# Editing a nanobody against an HTH luxR-type domain-containing protein

The starting design was a 125-residue nanobody set against an HTH luxR-type domain-containing protein from Enterobacterales. All structures and binding outcomes here were computed, not measured.

Target: MLRVALVETSYVDAMGIYSCLKGIKVKCQLFDLCSQFISEQRLKPFDALIIEIVPFEYGLSGALDTLQLLKVSFPNLPVIVLTRSEDPYVLSRVMSYKTYTLLSKQEPLSVLREAIMHHLFSGAVVRSDAIRRFLEKSMGQDSVQITRSEERVMSCLQQGQSIGEIARRLKVSEKTISGHKRSAMRKLGLTNHANFCRYLVSHKAVLVGERT

Starting nanobody: EVQLVESGGGVVQPGGSLRLSCAASGFTFSEYAMYWYRQAAGIERELIAAISRGGNTLYVDSVKGRFTISRDNSENTMYLQMNSLRAEDTGLYYCARLRARPGEYVYLTDEDFSWGQGTLVTVSS

This is the structural model for those sequences.
């Protein structure tokens, strides 16, 4: 019988995932924190992990550090990121791990069950169709990858720093900072100021946590 | 080239039984999970049963307890035993294999699978 770990803070979402999995012979164990899962994984390994990464406790950087720790610590563990995030930047960063299945909670439960089963049974790295649609709306068809420099600039802007302050802090020209901002906005599909401001506000708590 | 050929469909009365077969060629059958999908008129294909390389099985709730998936790796054949058939089981039944190798990513669109041509099951009173 497969043992599946679930890292999820929403009880309602956790119950939906249990319902999604009931057609499979699995034992599912819920954890509020990934650290609790990691402790248990070392004692008695699970066959797979389903993890939500939002809301961010310690910023996007903290969530990505967690995913990186999982990849390093348990390289053969199937990991399924099942998220309510629709943010192309967040989604593209998760996709950079290449071996993690990435699913949107916006999909019907039957679609989620199918995707989870293909990962567990075929080893395929599945991305739900909603994920594809979110990425295509914001970027071209080839790639949605924010560079490290672009990420740093966006993080600083979300913290309220001006382009001039960022340029001084990073010891580069304001033109370079503006270029990174424009490139990040283009890659994220943020085509106007209002969408950019909504993006910054929606990630405000995440970025405060990244400075810990 | 990957080929999947379904057989065993037909017309049955409610409560009847059918056994579907999926003959596979063009790949190492034992290294792949295999899937049964069903398409009723006017509805998208839906996964109804799956069998892993190691013989672990999955069933959607609507067929659990009535349908049994199995595989014979020596004959490169997957089976679906369908018992206690109901009118809502009527449709085209497809066997499928995911085209991606382990570790490659997919969106699970129709182009991500190798499909058979389908075999028709009609349950009528």
């Amino acid at each position: 019988m497969l043992r599946v770990a679930l890292v999820e803070t929403s009880y309602v979402d956790a119950m939906g995932i249990y319902s999604c999995l009931k057609g499979i012979k699995v034992k599912c164990q819920l954890f509020d924190l990934c650290s609790q899962f990691i402790s248990e994984q070392r004692l008695k390994p699970f066959d797979a992990l389903i993890i939500e990464i939002v809301p961010f406790e310690y910023g996007l950087s903290g969530a990505l550090d967690t995913l990186q720790l999982l990849k390093v610590s348990f390289p053969n563990l199937p990991v399924i990121v099942l998220t309510r995030s629709e943010d192309p930047y967040v989604l593209s960063r998760v996709m950079s791990y290449k071996t993690y299945t990435l699913l949107s909670k916006q999909e019907p439960l039957s679609v989620l069950r199918e995707a989870i089963m293909h990962h567990l049974f075929s080893g395929a790295v599945v991305r739900s169709d909603a994920i594809r649609r979110f990425l295509e709306k914001s970027m071209g068809q080839d790639s949605v990858q924010i560079t490290r420099s672009e990420e740093r600039v966006m993080s600083c802007l979300q913290q309220g720093q001006s382009i001039g302050e960022i340029a001084r802090r990073l010891k580069v020209s304001e033109k370079t900072i503006s270029g990174h901002k424009r490139s990040a906005m283009r890659k994220l599909g943020l085509t106007n100021h209002a969408n950019f401001c909504r993006y910054l506000v929606s990630h405000k708590a995440v970025l405060v946590g990244e400075r810990t | 080239e990957v080929q999947l050929v379904e057989s065993g469909g037909g017309v049955v009365q409610p409560g009847g039984s059918l056994r579907l077969s999926c003959a596979a060629s063009g790949f190492t059958f034992s290294e792949y999970a295999m899937y049964w999908y069903r398409q009723a008129a006017g509805i998208e294909r839906e996964l109804i049963a799956a069998i892993s390389r190691g013989g672990n099985t999955l069933y959607v709730d609507s067929v659990k307890g009535r349908f049994t998936i199995s595989r014979d790796n020596s004959e490169n054949t997957m089976y679906l035993q369908m018992n206690s058939l109901r009118a809502e089981d009527t449709g085209l039944y497809y066997c499928a294999r995911l085209r991606a190798r382990p570790g490659e990513y997919v969106y699970l669109t129709d182009e991500d699978f190798s499909w058979g041509q389908g075999t028709l099951v009609t349950v009528s009173s």

Numbering runs sequentially along each chain, without an antibody scheme. The nanobody lay across a target helix, with its A33, A50, S52 and L58 around target F121 and its Y35 and Y37 hydrogen-bonded to target H118. CDR3 ran alongside the following target loop, pairing backbone to backbone with G123, V125 and R127.

## Step 1: I51L, S52T, G103P

In CDR2, I51 grazed target F121 and S52 rested against it, while G103 in CDR3 made a backbone hydrogen bond with target G123. The edits sharply lowered predicted affinity relative to the start.

No reliable pose emerged. Proline restricts the backbone and lacks an amide hydrogen, so it may have upset the loop pairing, though it was not tested alone.

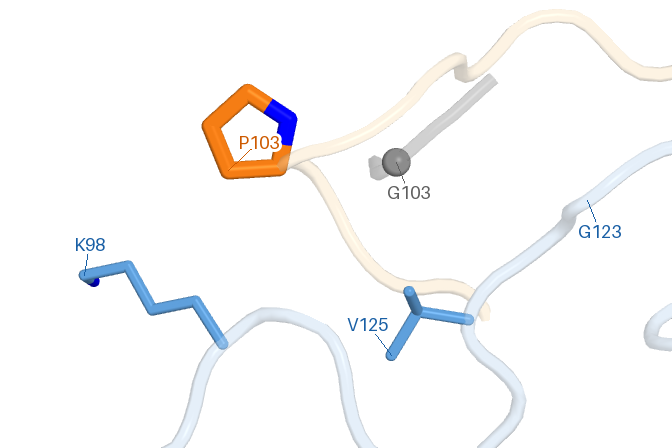
G103P near target K98, G123 and V125, with the old side chain gray, the new one orange and target residues blue. In every panel, a dashed line is a polar contact in that particular model; the text follows the consensus of the predictions, so the two can differ.

## Step 2: Y59L, Y105M, V106L

Y59 skimmed target G23, Y105 lay against target V125 and R127, and V106's side chain met target V126. These changes made a poorer predicted binder than the start.

L59 stayed peripheral, and M105 traded target V125 for M95. L106 kept the backbone bonds but lost the V126 packing, so a looser fit along the loop may have been responsible.

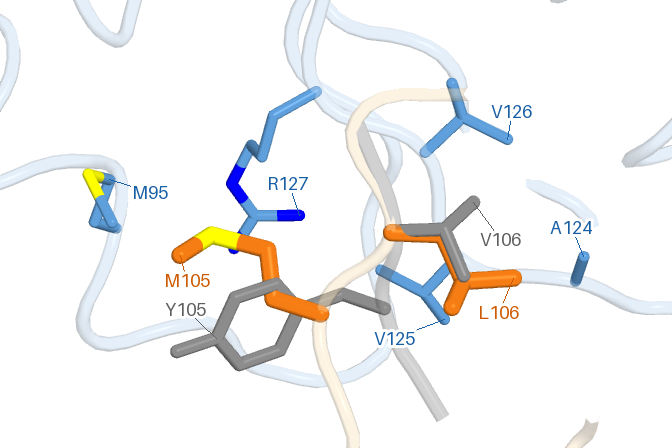
V106L and Y105M beside target M95, V125, V126 and R127.

## Step 3: S52A, N56W

S52 sat against target F121, which N56 only brushed. With both replaced, binding was expected to be far weaker than at the start.

The variant could not be placed with confidence. Alanine removed a polar group and tryptophan added considerable bulk, and either could have disturbed the fit around F121.

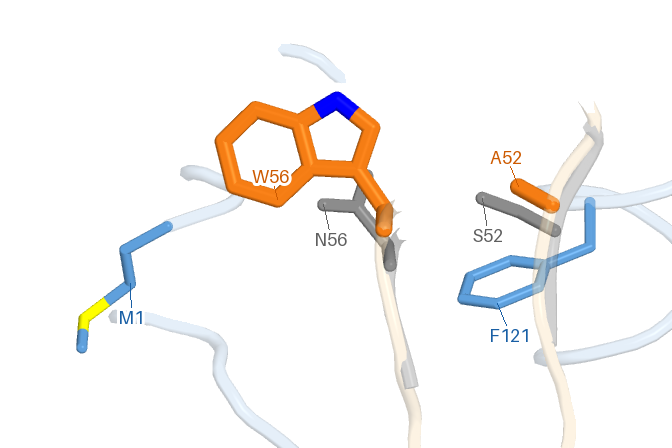
N56W and S52A with target M1 and F121.

## Step 4: V106W, L108R

V106 and L108 both contacted target V126, and L108 also nestled against target E114, A115 and H118. Predicted affinity fell far below that of the start.

There was no dependable pose to inspect. Arginine might have paired with E114, but this partly nonpolar site probably could not accommodate its charge, the neighboring tryptophan, or both.

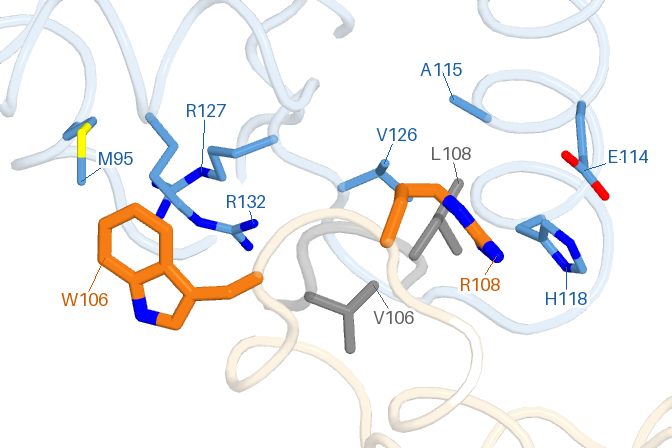
L108R and V106W among target E114, A115, H118 and V126.

## Step 5: G54S, V106G, D112S

Neither G54 nor D112 had a lasting target contact, whereas V106 paired with the backbone of target V125 and R127. The result was a much poorer modelled binder than the start.

Its placement was uncertain. Glycine at 106 is the natural suspect, since it removes the side chain facing target V126 and loosens the backbone, but the other edits could have altered the binder's loops.

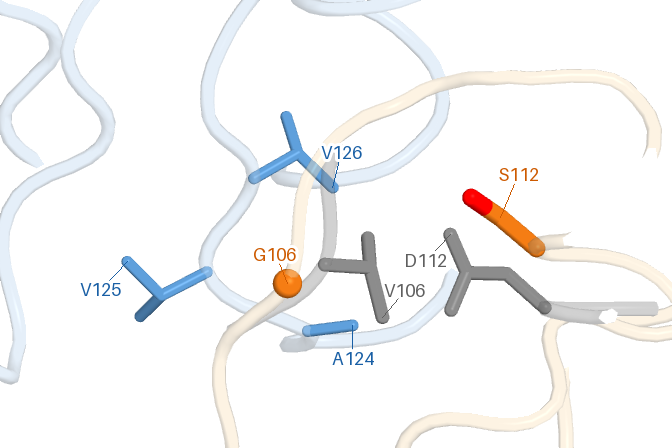
V106G and D112S with target A124, V125 and V126.

## Step 6: E104Q, Y105E

E104 bonded through its backbone to target V125, and Y105 leaned on target V125 and R127. With these edits, binding was predicted to strengthen, and the variant became the current lead.

Q104 kept the backbone bond, while E105 lay along R127 and formed a salt bridge with it. Shifting the negative charge along by one residue plausibly gave it a better partner. Elsewhere, binder Y35 lost a hydrogen bond to target S122.

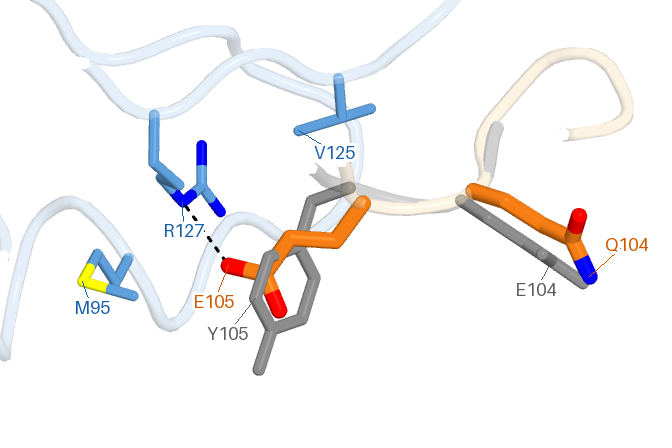
Y105E and E104Q beside target M95, V125 and R127.

## Step 7: I51L, G103F, L108V

I51 lightly touched target F121, G103 paired with target G123, and L108 bridged the target helix and V126. Relative to the current lead, computed affinity dropped steeply.

No convincing complex formed. Valine may have been too short to span leucine's site, or position 103 may have needed glycine's flexibility.

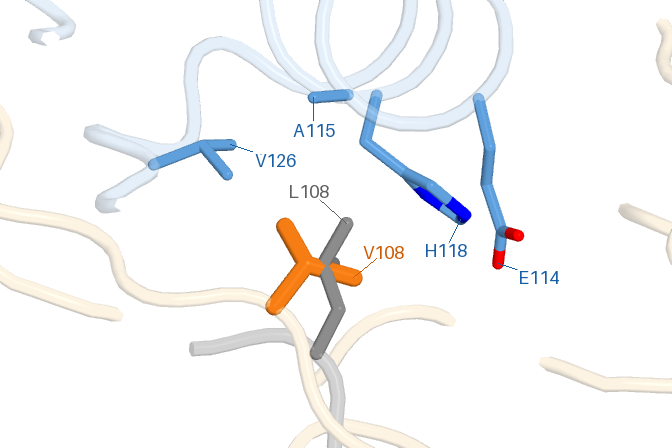
L108V laid onto the earlier design's pose, near target E114, A115, H118 and V126.

## Step 8: L58K, E105F, Y107F

In the current lead, L58 covered target G23, I24, M117 and F121, E105 held the salt bridge, and Y107 met target R127 and R132. Replacing them produced a far poorer predicted binder.

The pose was unresolved. Phenylalanine cannot form a salt bridge and lysine brings charge to a greasy patch, so both may have contributed.

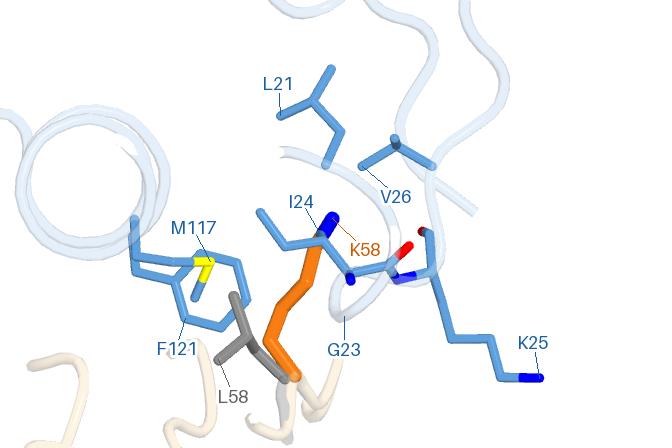
L58K overlaid on the earlier design's pose, with target G23, I24, M117 and F121.

## Step 9: L58K, Y59A, L98I

L58 occupied that same patch, Y59 now made a backbone hydrogen bond with target G23, and L98 in CDR3 rested on target H118. After the edits, the hold on the target was expected to be weaker than the current lead's.

K58 contacted target L2 and F121 and bonded to the backbone of target K25, leaving I24 and M117. A59 and I98 made only glancing contacts. These losses apparently outweighed the new bond and the return of binder Y35's bond to target S122.

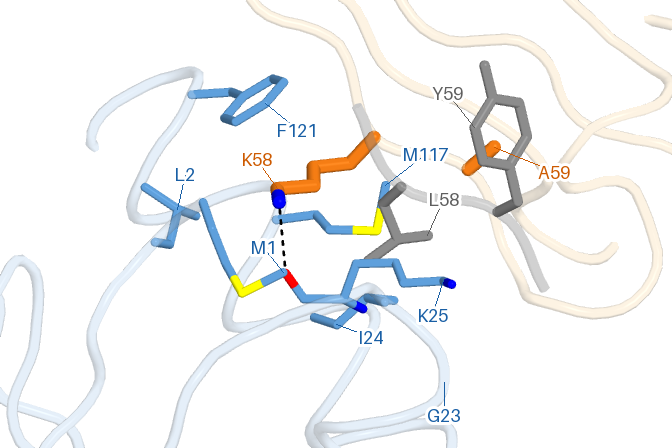
L58K and Y59A near target L2, G23, I24, K25 and F121.

## Step 10: P102R, E105F, Y107L

P102 skirted target S122 and G123, E105 paired with target R127, and Y107 lay against target R127 and R132. Predicted affinity ended up far below the current lead's.

R102 remained marginal, F105 touched R127 without a salt bridge, and L107 hardly reached either arginine. Binder L58 and L108 also lost contact with target G23 and E114, respectively. A poorer grip on the arginines, which suit acids and flat rings, probably contributed.

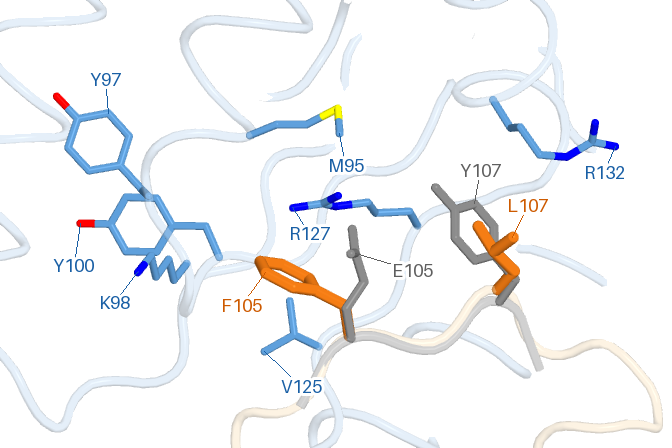
E105F and Y107L with target V125, R127 and R132.

## Step 11: Y35Q, L58N, Y107L

Y35 in CDR1 hydrogen-bonded to target H118, L58 covered the patch around target M117, and Y107 met target R127 and R132. Together the edits gave a much poorer computed binder than the current lead.

No trustworthy pose was found. Polar asparagine on a hydrophobic patch and the missing ring at 107 were plausible causes, though neither was isolated.

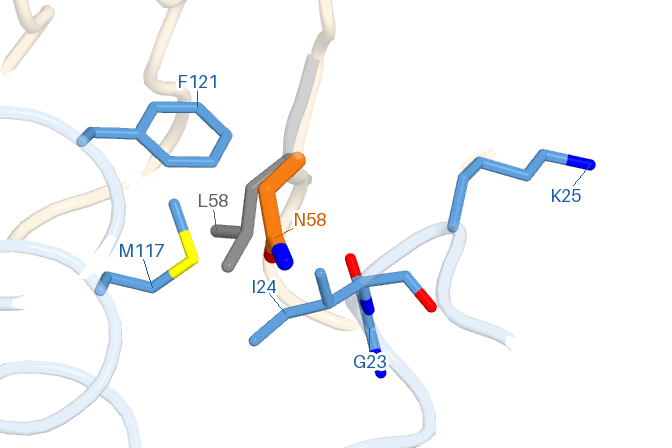
L58N placed on the earlier design's pose, beside target I24, M117 and F121.

## Step 12: A50G, N56M, L58F

All three CDR2 residues contacted target F121. A50 and L58 also met target M117, and L58 reached target G23 and I24. Binding was predicted to tighten with these edits, and they were carried into the current lead.

F58 kept leucine's contacts and added target R113, M56 extended to target M1 and L2, and G50 only grazed F121. Binder Y35 gained packing on F121 and recovered its bond to target S122. The larger nonpolar side chains likely covered this surface more fully.

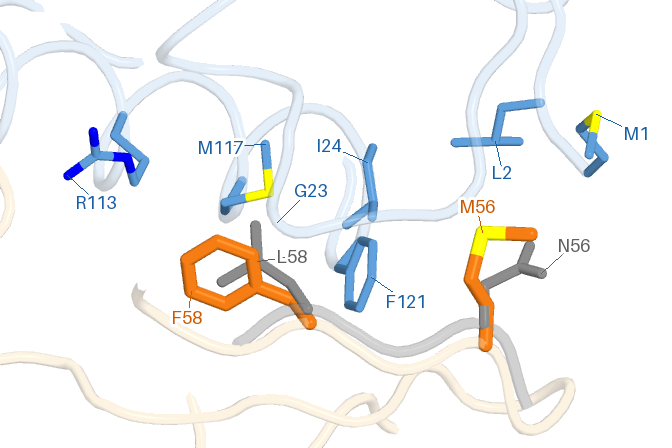
L58F and N56M among target M1, L2, I24, R113, M117 and F121.

## Step 13: G50N, Y59T, F113M

G50 sat at the edge of target F121, Y59 bonded to the backbone of target G23, and binder F113 leaned on target H118. Against the new lead, modelled affinity was greatly lowered.

Without a credible pose, the cause stayed open. Asparagine may have crowded position 50, or either lost aromatic ring may have supported the interface.

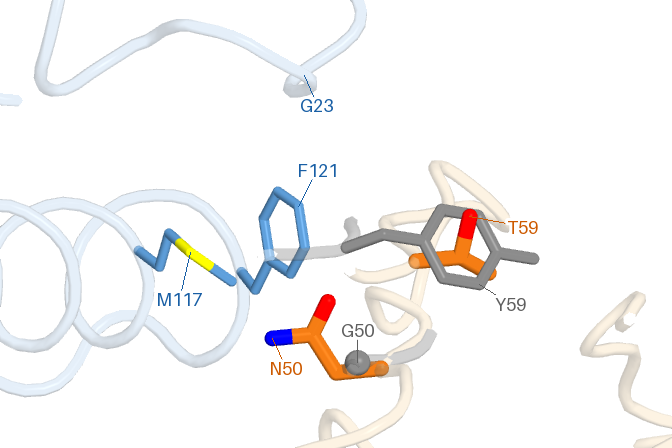
G50N and Y59T near target G23, M117 and F121.

## Step 14: F58R, E105F, Y107F

F58 spanned the hydrophobic patch out to target R113, while E105 and Y107 engaged target R127. The edits made a far poorer predicted binder than the current lead.

R58 retained the packing and bonded to the backbone of target C20, but put positive charge close to R113. F105 gave up the salt bridge, whereas F107 kept tyrosine's contacts. Binder Y59 and K64 lost their bonds to target G23 and K22. Less favorable electrostatics at both sites was a likely explanation.

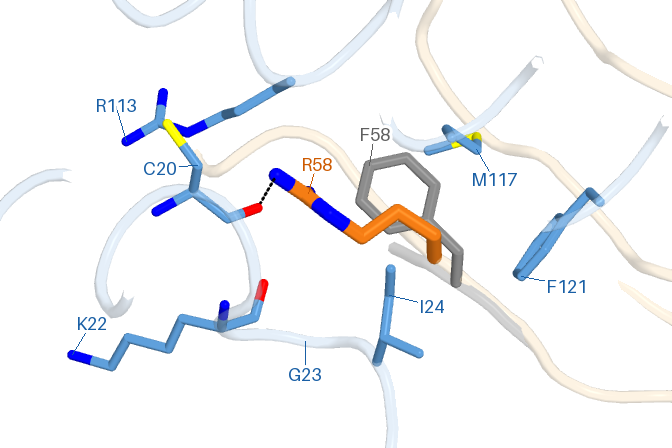
F58R with target C20, I24, R113, M117 and F121.

## Step 15: G50A, I51V, S52N

G50 and I51 brushed target F121, and S52 pressed against it. With these edits, binding was expected to stay about the same, and the current lead was kept.

A50 and N52 both contacted F121, V51 stayed marginal, and binder Y35 lost its F121 packing. The gain and loss around that ring may have cancelled out.

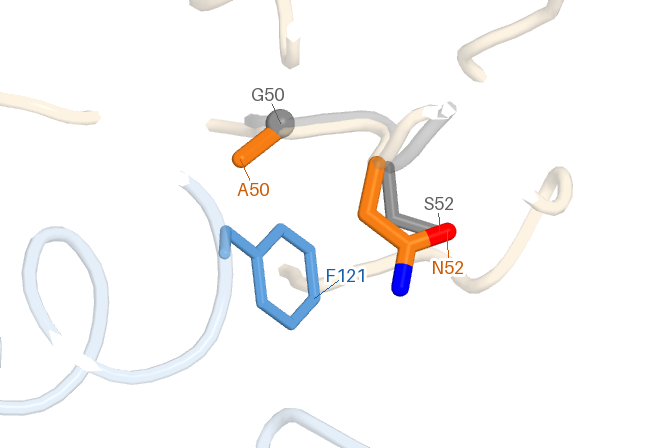
S52N and G50A beside target F121.

## Step 16: Y35N, G50A, S52N

Y35 hydrogen-bonded to target H118 and S122 and lay against H118 and F121, with G50 and S52 also bordering target F121. Predicted affinity rose, and this variant became the current lead.

N35 only skimmed target M117 and H118. However, A50 settled against M117 and F121, binder L47 gained M117, and binder M56 reached target I24. G50A and S52N had been neutral alongside I51V, which points to Y35N in this setting or to keeping I51. A smaller residue at 35 may have let its neighbors sit closer.

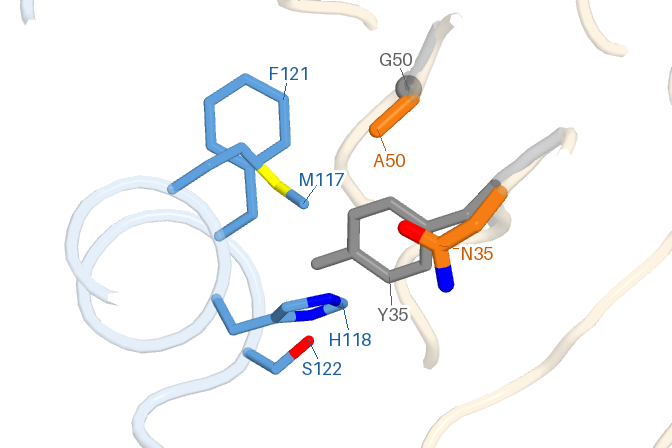
Y35N and G50A with target M117, H118, F121 and S122.

## Step 17: F58L, P102Y, E105F

F58 covered target G23, I24, R113, M117 and F121, P102 lay at the rim, and E105 paired with target R127. The variant was a much poorer predicted binder than the current lead.

It had no reliable pose. Leucine at 58 had served in earlier leads, so suspicion falls more on the missing salt bridge or the loss of proline's rigidity.

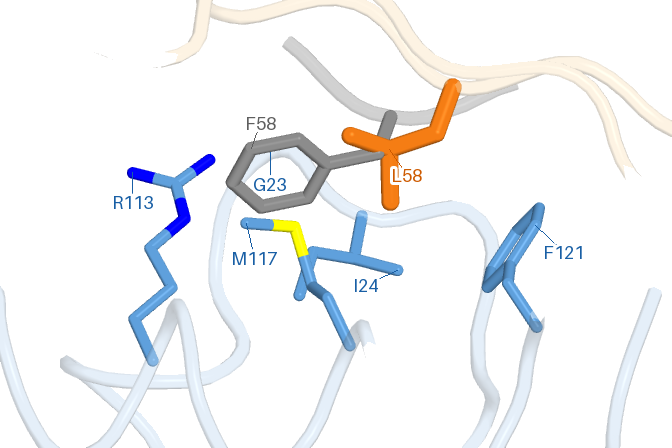
F58L near target G23, I24, R113, M117 and F121.

## The resulting design

The best design came from step 16 and was predicted to bind far better than the start. It carried Y35N, S52N, N56M, L58F, E104Q and Y105E, with position 50 back at alanine.

Final nanobody: EVQLVESGGGVVQPGGSLRLSCAASGFTFSEYAMNWYRQAAGIERELIAAINRGGMTFYVDSVKGRFTISRDNSENTMYLQMNSLRAEDTGLYYCARLRARPGQEVYLTDEDFSWGQGTLVTVSS

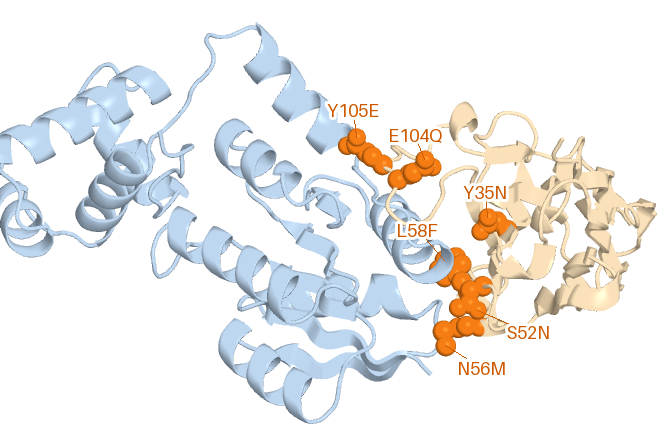
The whole final complex, with the target pale blue, the binder pale orange and side chains that differ from the start as orange spheres.

## What this target wants from a binder

The predictions favor nonpolar coverage of target I24, M117 and F121, supplied by binder F58 and M56 with a small residue at 50. Variants with lysine, arginine or asparagine at 58 all lost ground. Binder Y37, L108 and F113 held target H118 in the final model, while tyrosine at 35 was dispensable despite its hydrogen bonds.

Along the target loop, they favor backbone pairing through binder G103, Q104 and V106, an acid at 105 facing target R127, and an aromatic ring at 107 against target R127 and R132. They argue against replacing G103, V106 or L108, or exchanging E105 for phenylalanine. Because the edits always came in groups, these preferences are inferences from combinations.